# Minibinder substitutions against a winged helix-turn-helix domain-containing protein

The target was a winged helix-turn-helix domain-containing protein from Enterobacteriaceae.

Target sequence: MAFPSYKEIEIPLLLEIYNRGGEVSSSSCYKPLGKIFGLTHTEMTILLPDDTNRPQWNNMVQWARKKLVDYKYLHNAKESGLGIWKLTPDGIKKAESLSTRLNIDYPDDVPETFESPRII

Starting binder: MEKIKNFKKYIKLLAKKYGFKDPNGEKFVREVLSDGKYPQLFLKELKEEGLTPKQASKIDRAMLANDDYDLYDPKDLKEAVKWLEKLVLKVAKE

Predicted complex (target, then binder):
């Protein structure tokens, strides 16, 4: 029943975009990702307590998306267009690397989360 | 609300509270603008200082929407800190 942590959403989001061809509308990600984490339809419609126009799940995915932009794995909105989430070349390379590791039968050895970028 | 008016001092206090050791709180702000955990902690801190849920939501939406800065470029990070200060102070006056 519990939502995953914000950090746990990052890799599944990257791979979802990769598996759909590297460019998606933002709205297309919420249900598939929710299903990956075992969220019910009801859970995915729970609204933020401070903003009754925003589902909590969507907000969490949007923060994970912003982190992927900060990692340079996704283009920012200026680059890809509002509501469009698009992998960078580095994002494609990272997704391919993660997909190859999962396909070689080392799924338990693949990190569940990204390392934090180097702190300046 | 009084603590927020001196934003630089406020950020230093929060950075210390959450274990960041940088002298100006810039690393804390980087996490506030990038890691979904720290934006939520920051919004909670703002509400404890008197911001309403509506004000907190407005700040959350703006932080989430602003992906123009490269937070790992020192010049951009300094600009992002200034941007966050202007945002919080503007919203707090509403």
């Amino acid at each position: 029943m519990a939502f995953p942590s914000y950090k746990e959403i990052e890799i599944p989001l990257l791979l979802e975009i990769y598996n759909r061809g590297g460019e998606v509308s933002s709205s297309s990600c919420y249900k598939p990702l929710g299903k990956i984490f075992g969220l019910t339809h009801t859970e995915m419609t729970i609204l933020l307590p401070d903003d009754t126009n925003r589902p909590q799940w969507n907000n969490m995915v949007q923060w994970a998306r912003k982190k992927l932009v900060d990692y340079k794995y996704l283009h920012n909105a200026k680059e890809s267009g509002l509501g469009i989430w698009k992998l960078t070349p580095d994002g494609i390379k990272k997704a391919e690397s993660l997909s190859t590791r999962l396909n070689i039968d080392y799924p338990d050895d693949v990190p569940e989360t990204f390392e934090s970028p180097r702190i300046i | 609300m009084e603590k927020i008016k001196n934003f630089k001092k406020y950020i230093k206090l929060l950075a210390k509270k959450y274990g960041f050791k940088d002298p100006n709180g810039e690393k804390f702000v980087r996490e506030v603008l990038s890691d979904g955990k720290y934006p939520q902690l920051f919004l909670k801190e703002l509400k404890e200082e008197g911001l309403t849920p509506k004000q907190a939501s407005k700040i959350d939406r703006a932080m989430l929407a602003n992906d123009d800065y490269d937070l790992y470029d020192p010049k951009d990070l300094k600009e992002a800190v200034k941007w966050l200060e202007k945002l919080v102070l503007k919203v707090a006056k509403e």

All structures and changes in binding described here were computed, not measured.

1. Under Arg61Gln, the predicted affinity of the binder moved sharply downward. Arg61, in binder helix 4, had formed a salt bridge with target Asp51 and rested against target Arg54 despite their like charges. With glutamine, the binder could not be placed reliably on the target. Losing the positive charge beside Asp51 was a plausible cause, and the starting design remained the incumbent.

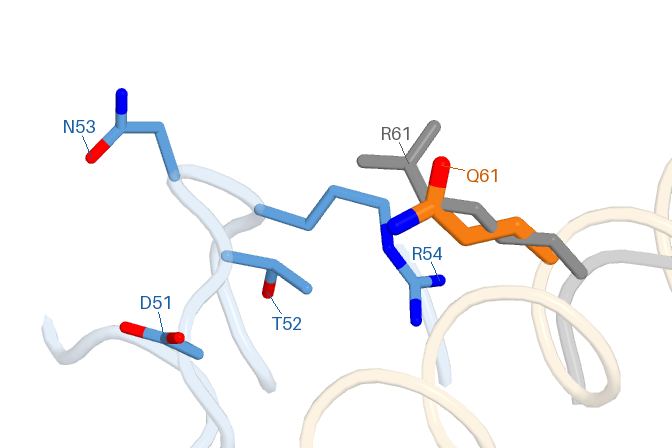
Arg61Gln, with the old side chain in gray, the new one in orange, and target Asp51, Thr52, Asn53 and Arg54 in blue. Here and below, any dashes link polar atoms that lie close in one sampled model; the text follows the consensus of the predictions, so the two can differ.

2. Predicted binding affinity following Gln40Pro turned out higher. Gln40, in binder helix 3, had lain against target Tyr6, whereas proline only grazed that ring, so the contacts did not explain the gain. Proline restricts the backbone and may have steadied the early part of the helix. This mutant became the incumbent.

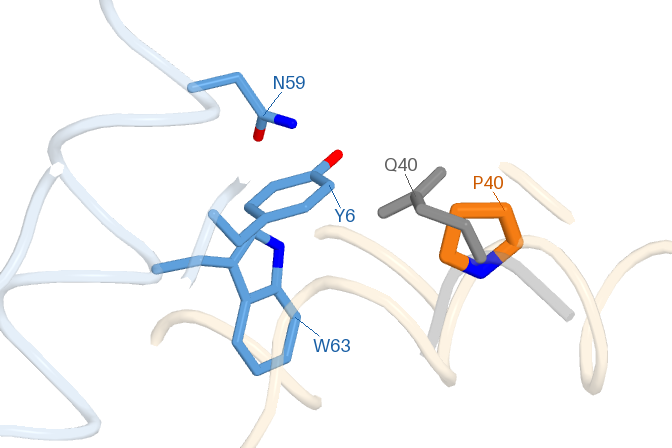
Gln40Pro, shown with target Tyr6, Asn59 and Trp63.

3. With Pro39Ala/Tyr72Arg, the binder was predicted to hold the target more firmly. In helix 3, alanine met target Trp63 as proline had. Binder loop residue 72 exchanged contact with target Pro117 for a salt bridge to target Asp70, though near the like charge of target Lys67. Binder Ser34 gained a backbone-to-backbone hydrogen bond with Lys67 and contact with the same Asp70, while binder Asp35 came near the like charge of target Glu10. The new bridge may have helped, but neither substitution was tested alone. Both were carried forward in the new incumbent.

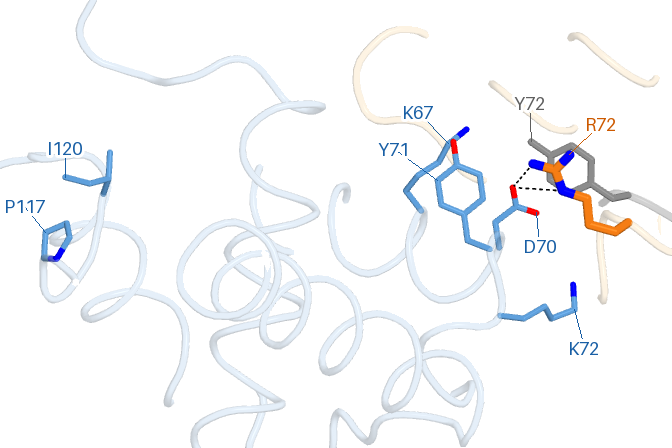
Tyr72Arg, shown with target residues including Lys67, Asp70 and Pro117.

4. Ser34Thr was tried; binding to the target held steady, per the model. Threonine at this helix 2 position still touched target Asp70 but lacked the backbone hydrogen bond to target Lys67. Binder Arg72 lost its salt bridge to that aspartate while binder Arg30 gained one, which may have compensated. The incumbent was kept.

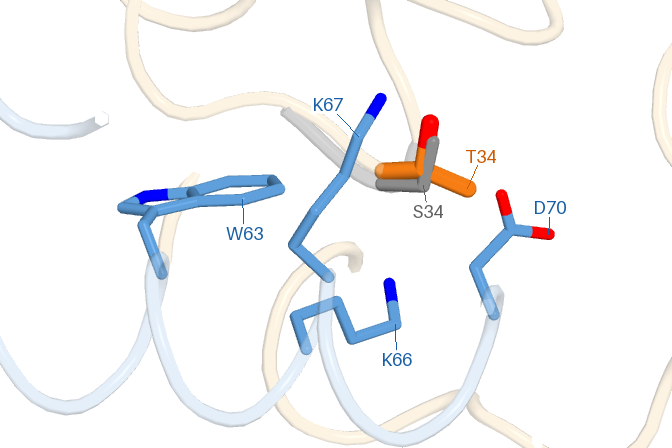
Ser34Thr, shown with target Trp63, Lys66, Lys67 and Asp70.

5. The binder bearing Asp68Glu engaged the target about as tightly as the incumbent did in the model. This loop aspartate had only brushed target Asn76 and Lys78, and glutamate brushed Asn76 alone. Lengthening a peripheral side chain while keeping its charge seemed to matter little, and the substitution was not adopted.

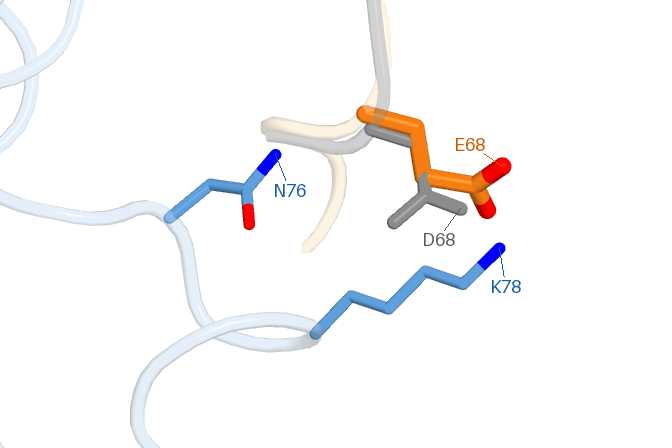
Asp68Glu, shown with target Asn76 and Lys78.

6. Carrying Ser57Tyr/Asp67Met, the binder was predicted to bind far worse than the incumbent. Ser57, in helix 4, had fitted against target Asp50 and Asp51 and hydrogen-bonded to Asp51 and Arg54. The binder's loop residue Asp67 had made a salt bridge with target Arg65 and hydrogen bonds to target Asn76 and Ala77. The mutant gave no dependable arrangement of the complex and was discarded. Tyrosine may have crowded a tight polar site, and methionine cannot form a salt bridge, but their effects could not be separated.

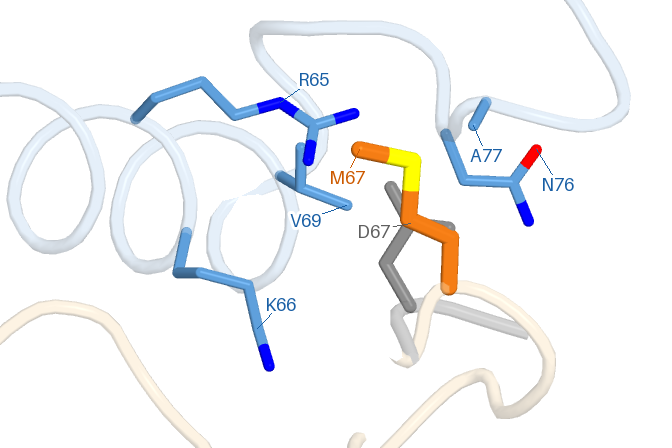
Asp67Met, laid onto the earlier design's pose, with target Arg65, Lys66, Val69, Asn76 and Ala77.

7. Under Glu31Ala, the computed affinity did not move appreciably. Glu31, in binder helix 2, had formed a salt bridge with target Lys67, and alanine made no lasting contact. Binder Arg30 again replaced Arg72 as the partner of target Asp70. The Glu31 bridge appeared dispensable, perhaps because binder Asp35 also paired with Lys67. The incumbent stayed.

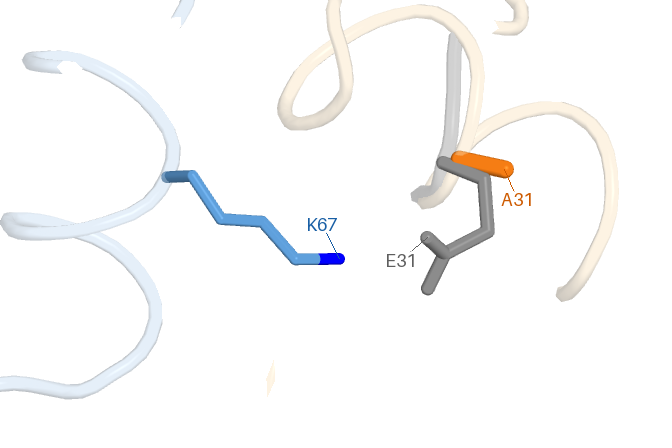
Glu31Ala, shown with target Lys67.

8. Modelled binding affinity following Ala56Ser/Met63Arg turned out much lower. In binder helix 4, Ala56 had scarcely reached target Asp50, whereas Met63 had pressed against target Trp63 and hydrogen-bonded through its backbone to target Lys66. The mutant's position on the target was uncertain. Replacing a nonpolar contact with a positive charge near Lys66 was a likely problem, although the serine could have contributed. Neither substitution was kept.

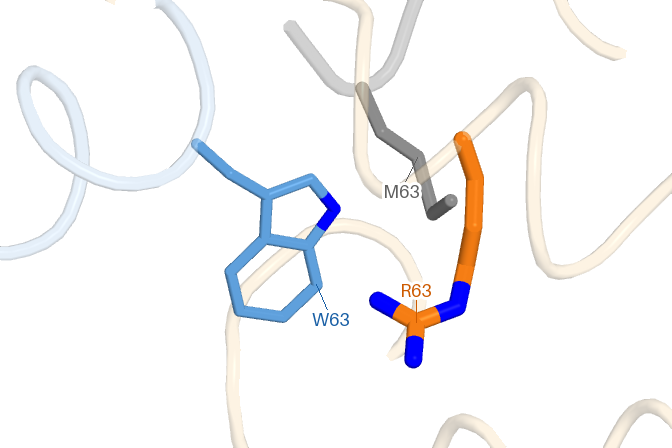
Met63Arg, shown with target Trp63.

9. With Val32Ile/Asp35Gln, the binder held the target far less firmly in the prediction. Isoleucine in helix 2 skimmed target Trp63, as valine had. In the following loop, glutamine stayed against target Lys67 and removed the like-charge pairing with target Glu10, but gave up the salt bridge to Lys67. Binder Ser34 also lost its backbone bond to that lysine, and binder Lys47 and Pro53 lost contacts with target Asp50. This suggested a wider shift that could not be assigned to either substitution, and both were dropped.

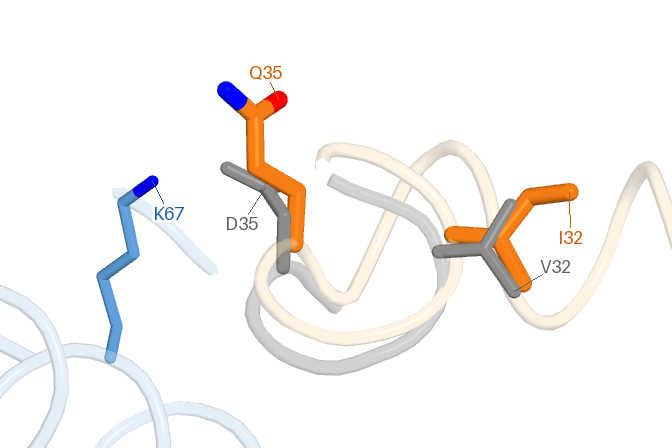
Val32Ile/Asp35Gln, shown with target Lys67.

10. Arg30Ala was tried, and modelled binding held steady. Arg30, in binder helix 2, had no persistent target contact in the incumbent. Alanine lay against target Arg118 and hydrogen-bonded to it through the backbone, while binder Glu31 and Ser34 also picked up that arginine. These additions near the target's C-terminus brought no evident benefit, so the incumbent remained.

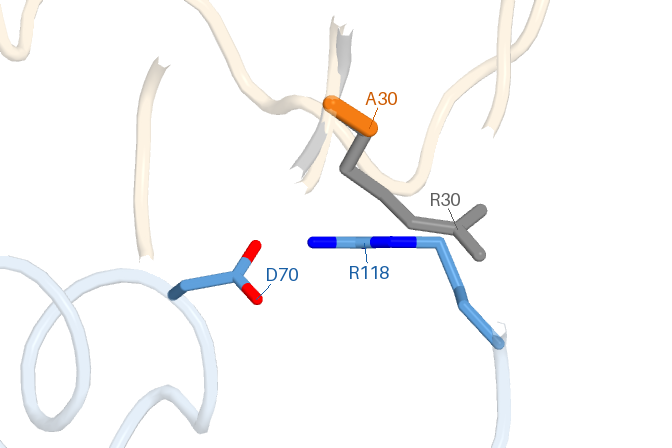
Arg30Ala, shown with target Asp70 and Arg118.

11. The binder bearing Gly36Val/Lys47Ile was predicted to engage the target much less tightly than the incumbent did. Valine in the loop leaned on target Tyr6, which glycine had hardly touched, but binder Pro40 lost its contact with that ring and binder Ser34 its backbone bond to target Lys67. In helix 3, isoleucine removed the salt bridge from Lys47 to target Asp50. Strain in the loop, the missing charge or both could have been responsible. The mutant was rejected.

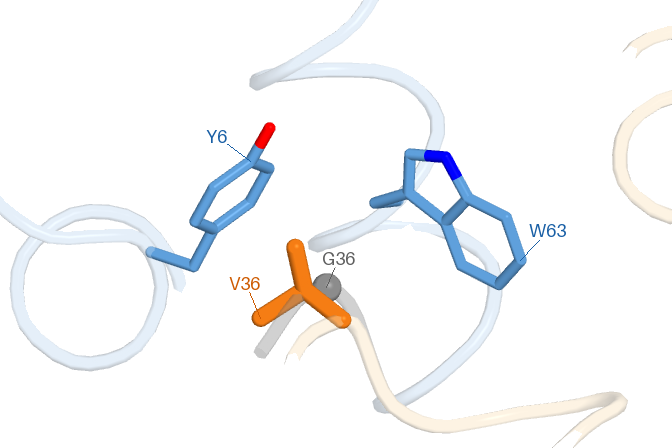
Gly36Val, shown with target Tyr6 and Trp63.

12. Carrying Arg30Met, the binder was expected to bind much like the incumbent. Neither side chain kept up contact with the target from this helix 2 position. Binder Arg72 gained a hydrogen bond to the backbone of target Asp70 but also approached the like charge of target Lys72. As with alanine, position 30 appeared tolerant, and the incumbent was retained.

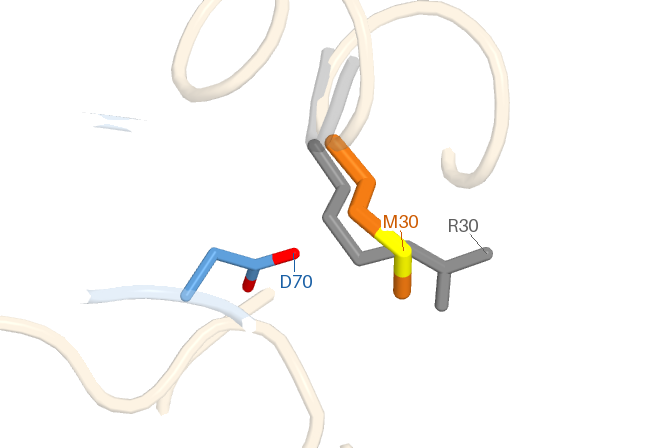
Arg30Met, shown with target Asp70.

13. Under Asp67Glu/Arg72Gln, the predicted affinity moved downward. Of these loop residues, Glu67 preserved the salt bridge to target Arg65 and the bond to the backbone of target Ala77, but lost the hydrogen bond to target Asn76 and some close packing. Gln72 bonded to the backbone of target Asp70 and touched target Lys72, leaving the Asp70 salt bridge to binder Arg30. A similar handover had been harmless in mutants 4 and 7, which hinted at a poorer fit for glutamate without proving it. Neither substitution was carried forward.

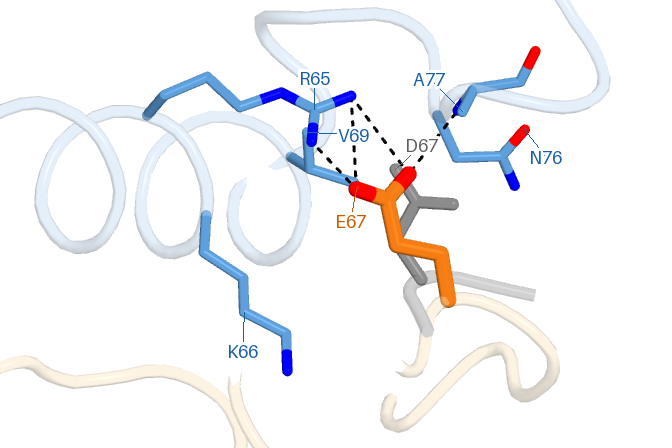
Asp67Glu, shown with target Arg65, Lys66, Val69, Asn76 and Ala77.

14. Computed binding affinity following Lys37His/Leu64Asp turned out far lower. Position 37, in helix 3, made only glancing contact with target Tyr6 either way. Leu64, in helix 4, had nestled against target Gln62 and Trp63, which aspartate hardly reached. Binder Ser57 and Asp60 also lost hydrogen bonds to target Arg54 and Asn59, respectively. A short, charged side chain probably suited this packing site poorly, though the histidine's effect was not isolated. The incumbent stood.

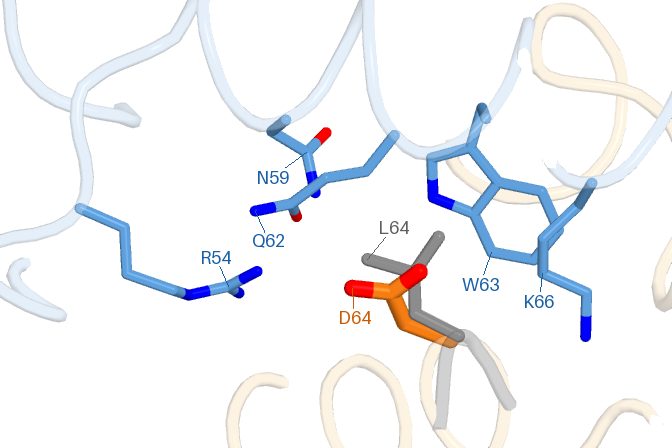
Leu64Asp, shown with target Arg54, Asn59, Gln62, Trp63 and Lys66.

15. With Leu64Phe, the modelled binder held the target far less firmly. Phenylalanine still sat against target Gln62 and Trp63, but binder Pro40 lost its packing with target Tyr6, and binder Lys47 and Pro53 lost their hold on target Asp50. The larger ring may have levered the binder out of position, suggesting that shape mattered here as well as nonpolar character. Leucine was retained.

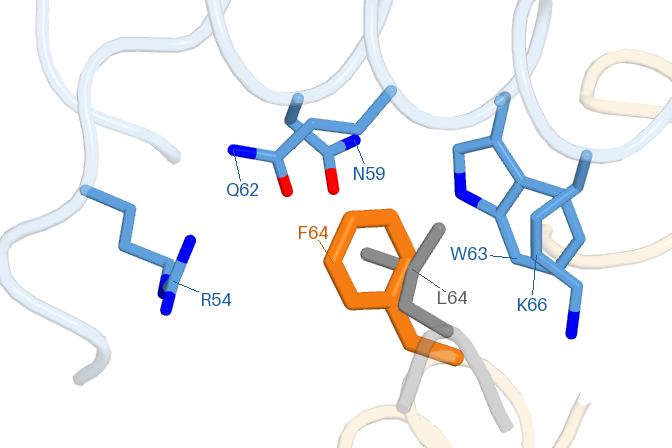
Leu64Phe, shown with target Arg54, Asn59, Gln62, Trp63 and Lys66.

16. Leu71Met was tried; binding stayed about level, according to the model. Both side chains at this loop position only brushed target Asp70, so exchanging one nonpolar residue for another probably changed little at the interface. The substitution was not taken up.

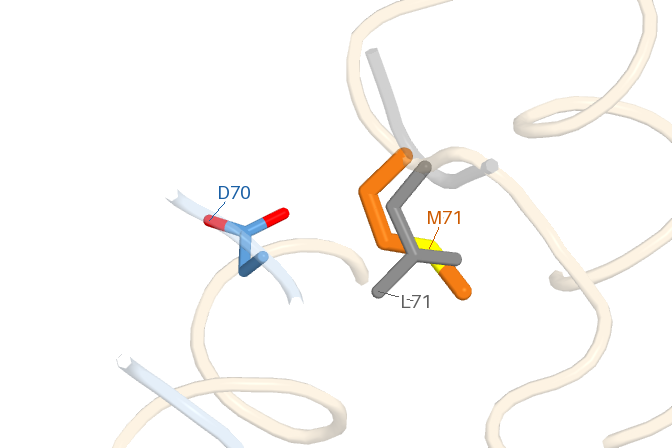
Leu71Met, shown with target Asp70.

The best design overall was mutant 3, carrying Pro39Ala/Gln40Pro/Tyr72Arg. It was predicted to bind far better than the starting design, and its interface was modelled with confidence.

Final binder: MEKIKNFKKYIKLLAKKYGFKDPNGEKFVREVLSDGKYAPLFLKELKEEGLTPKQASKIDRAMLANDDYDLRDPKDLKEAVKWLEKLVLKVAKE

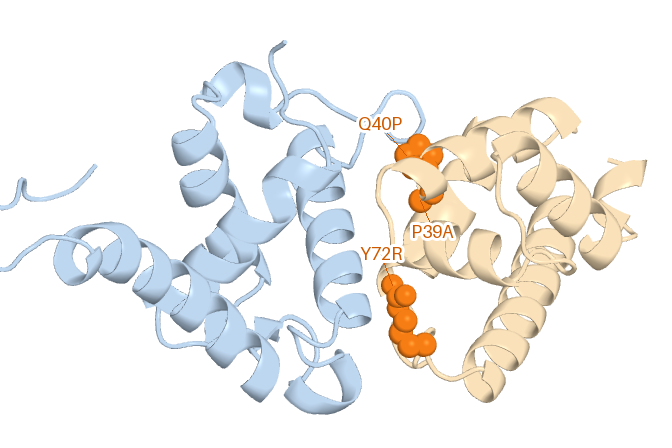
The whole final complex, with the target in pale blue, the binder in pale orange and the side chains that differ from the start as orange spheres.

The predictions favored an interface built on binder helix 4. Nonpolar Met63 and Leu64 covered target Trp63, with leucine preferred to a larger aromatic ring at 64. Beside them, small polar Ser57, acidic Asp60 and basic Arg61 matched the target loop bearing Asp50, Asp51 and Arg54, supported by Lys47 from helix 3. A short acidic side chain at binder position 67 fitted target Arg65, Asn76 and Ala77. Among these binder positions, only 61 and 64 were tested singly; the others were inferred from contacts or paired substitutions.

The predictions also favored proline at binder position 40, near target Tyr6, and alanine at 39 together with arginine at 72, the latter facing target Asp70. Binder positions 30, 31, 34, 68 and 71 tolerated the substitutions tried without benefit. The changes to avoid were neutral glutamine at 61 and phenylalanine at 64 and, on the less direct evidence of paired substitutions, charge at 63 or 64, bulk at 36 or 57, loss of charge at 35 or 47, and replacement of Asp67.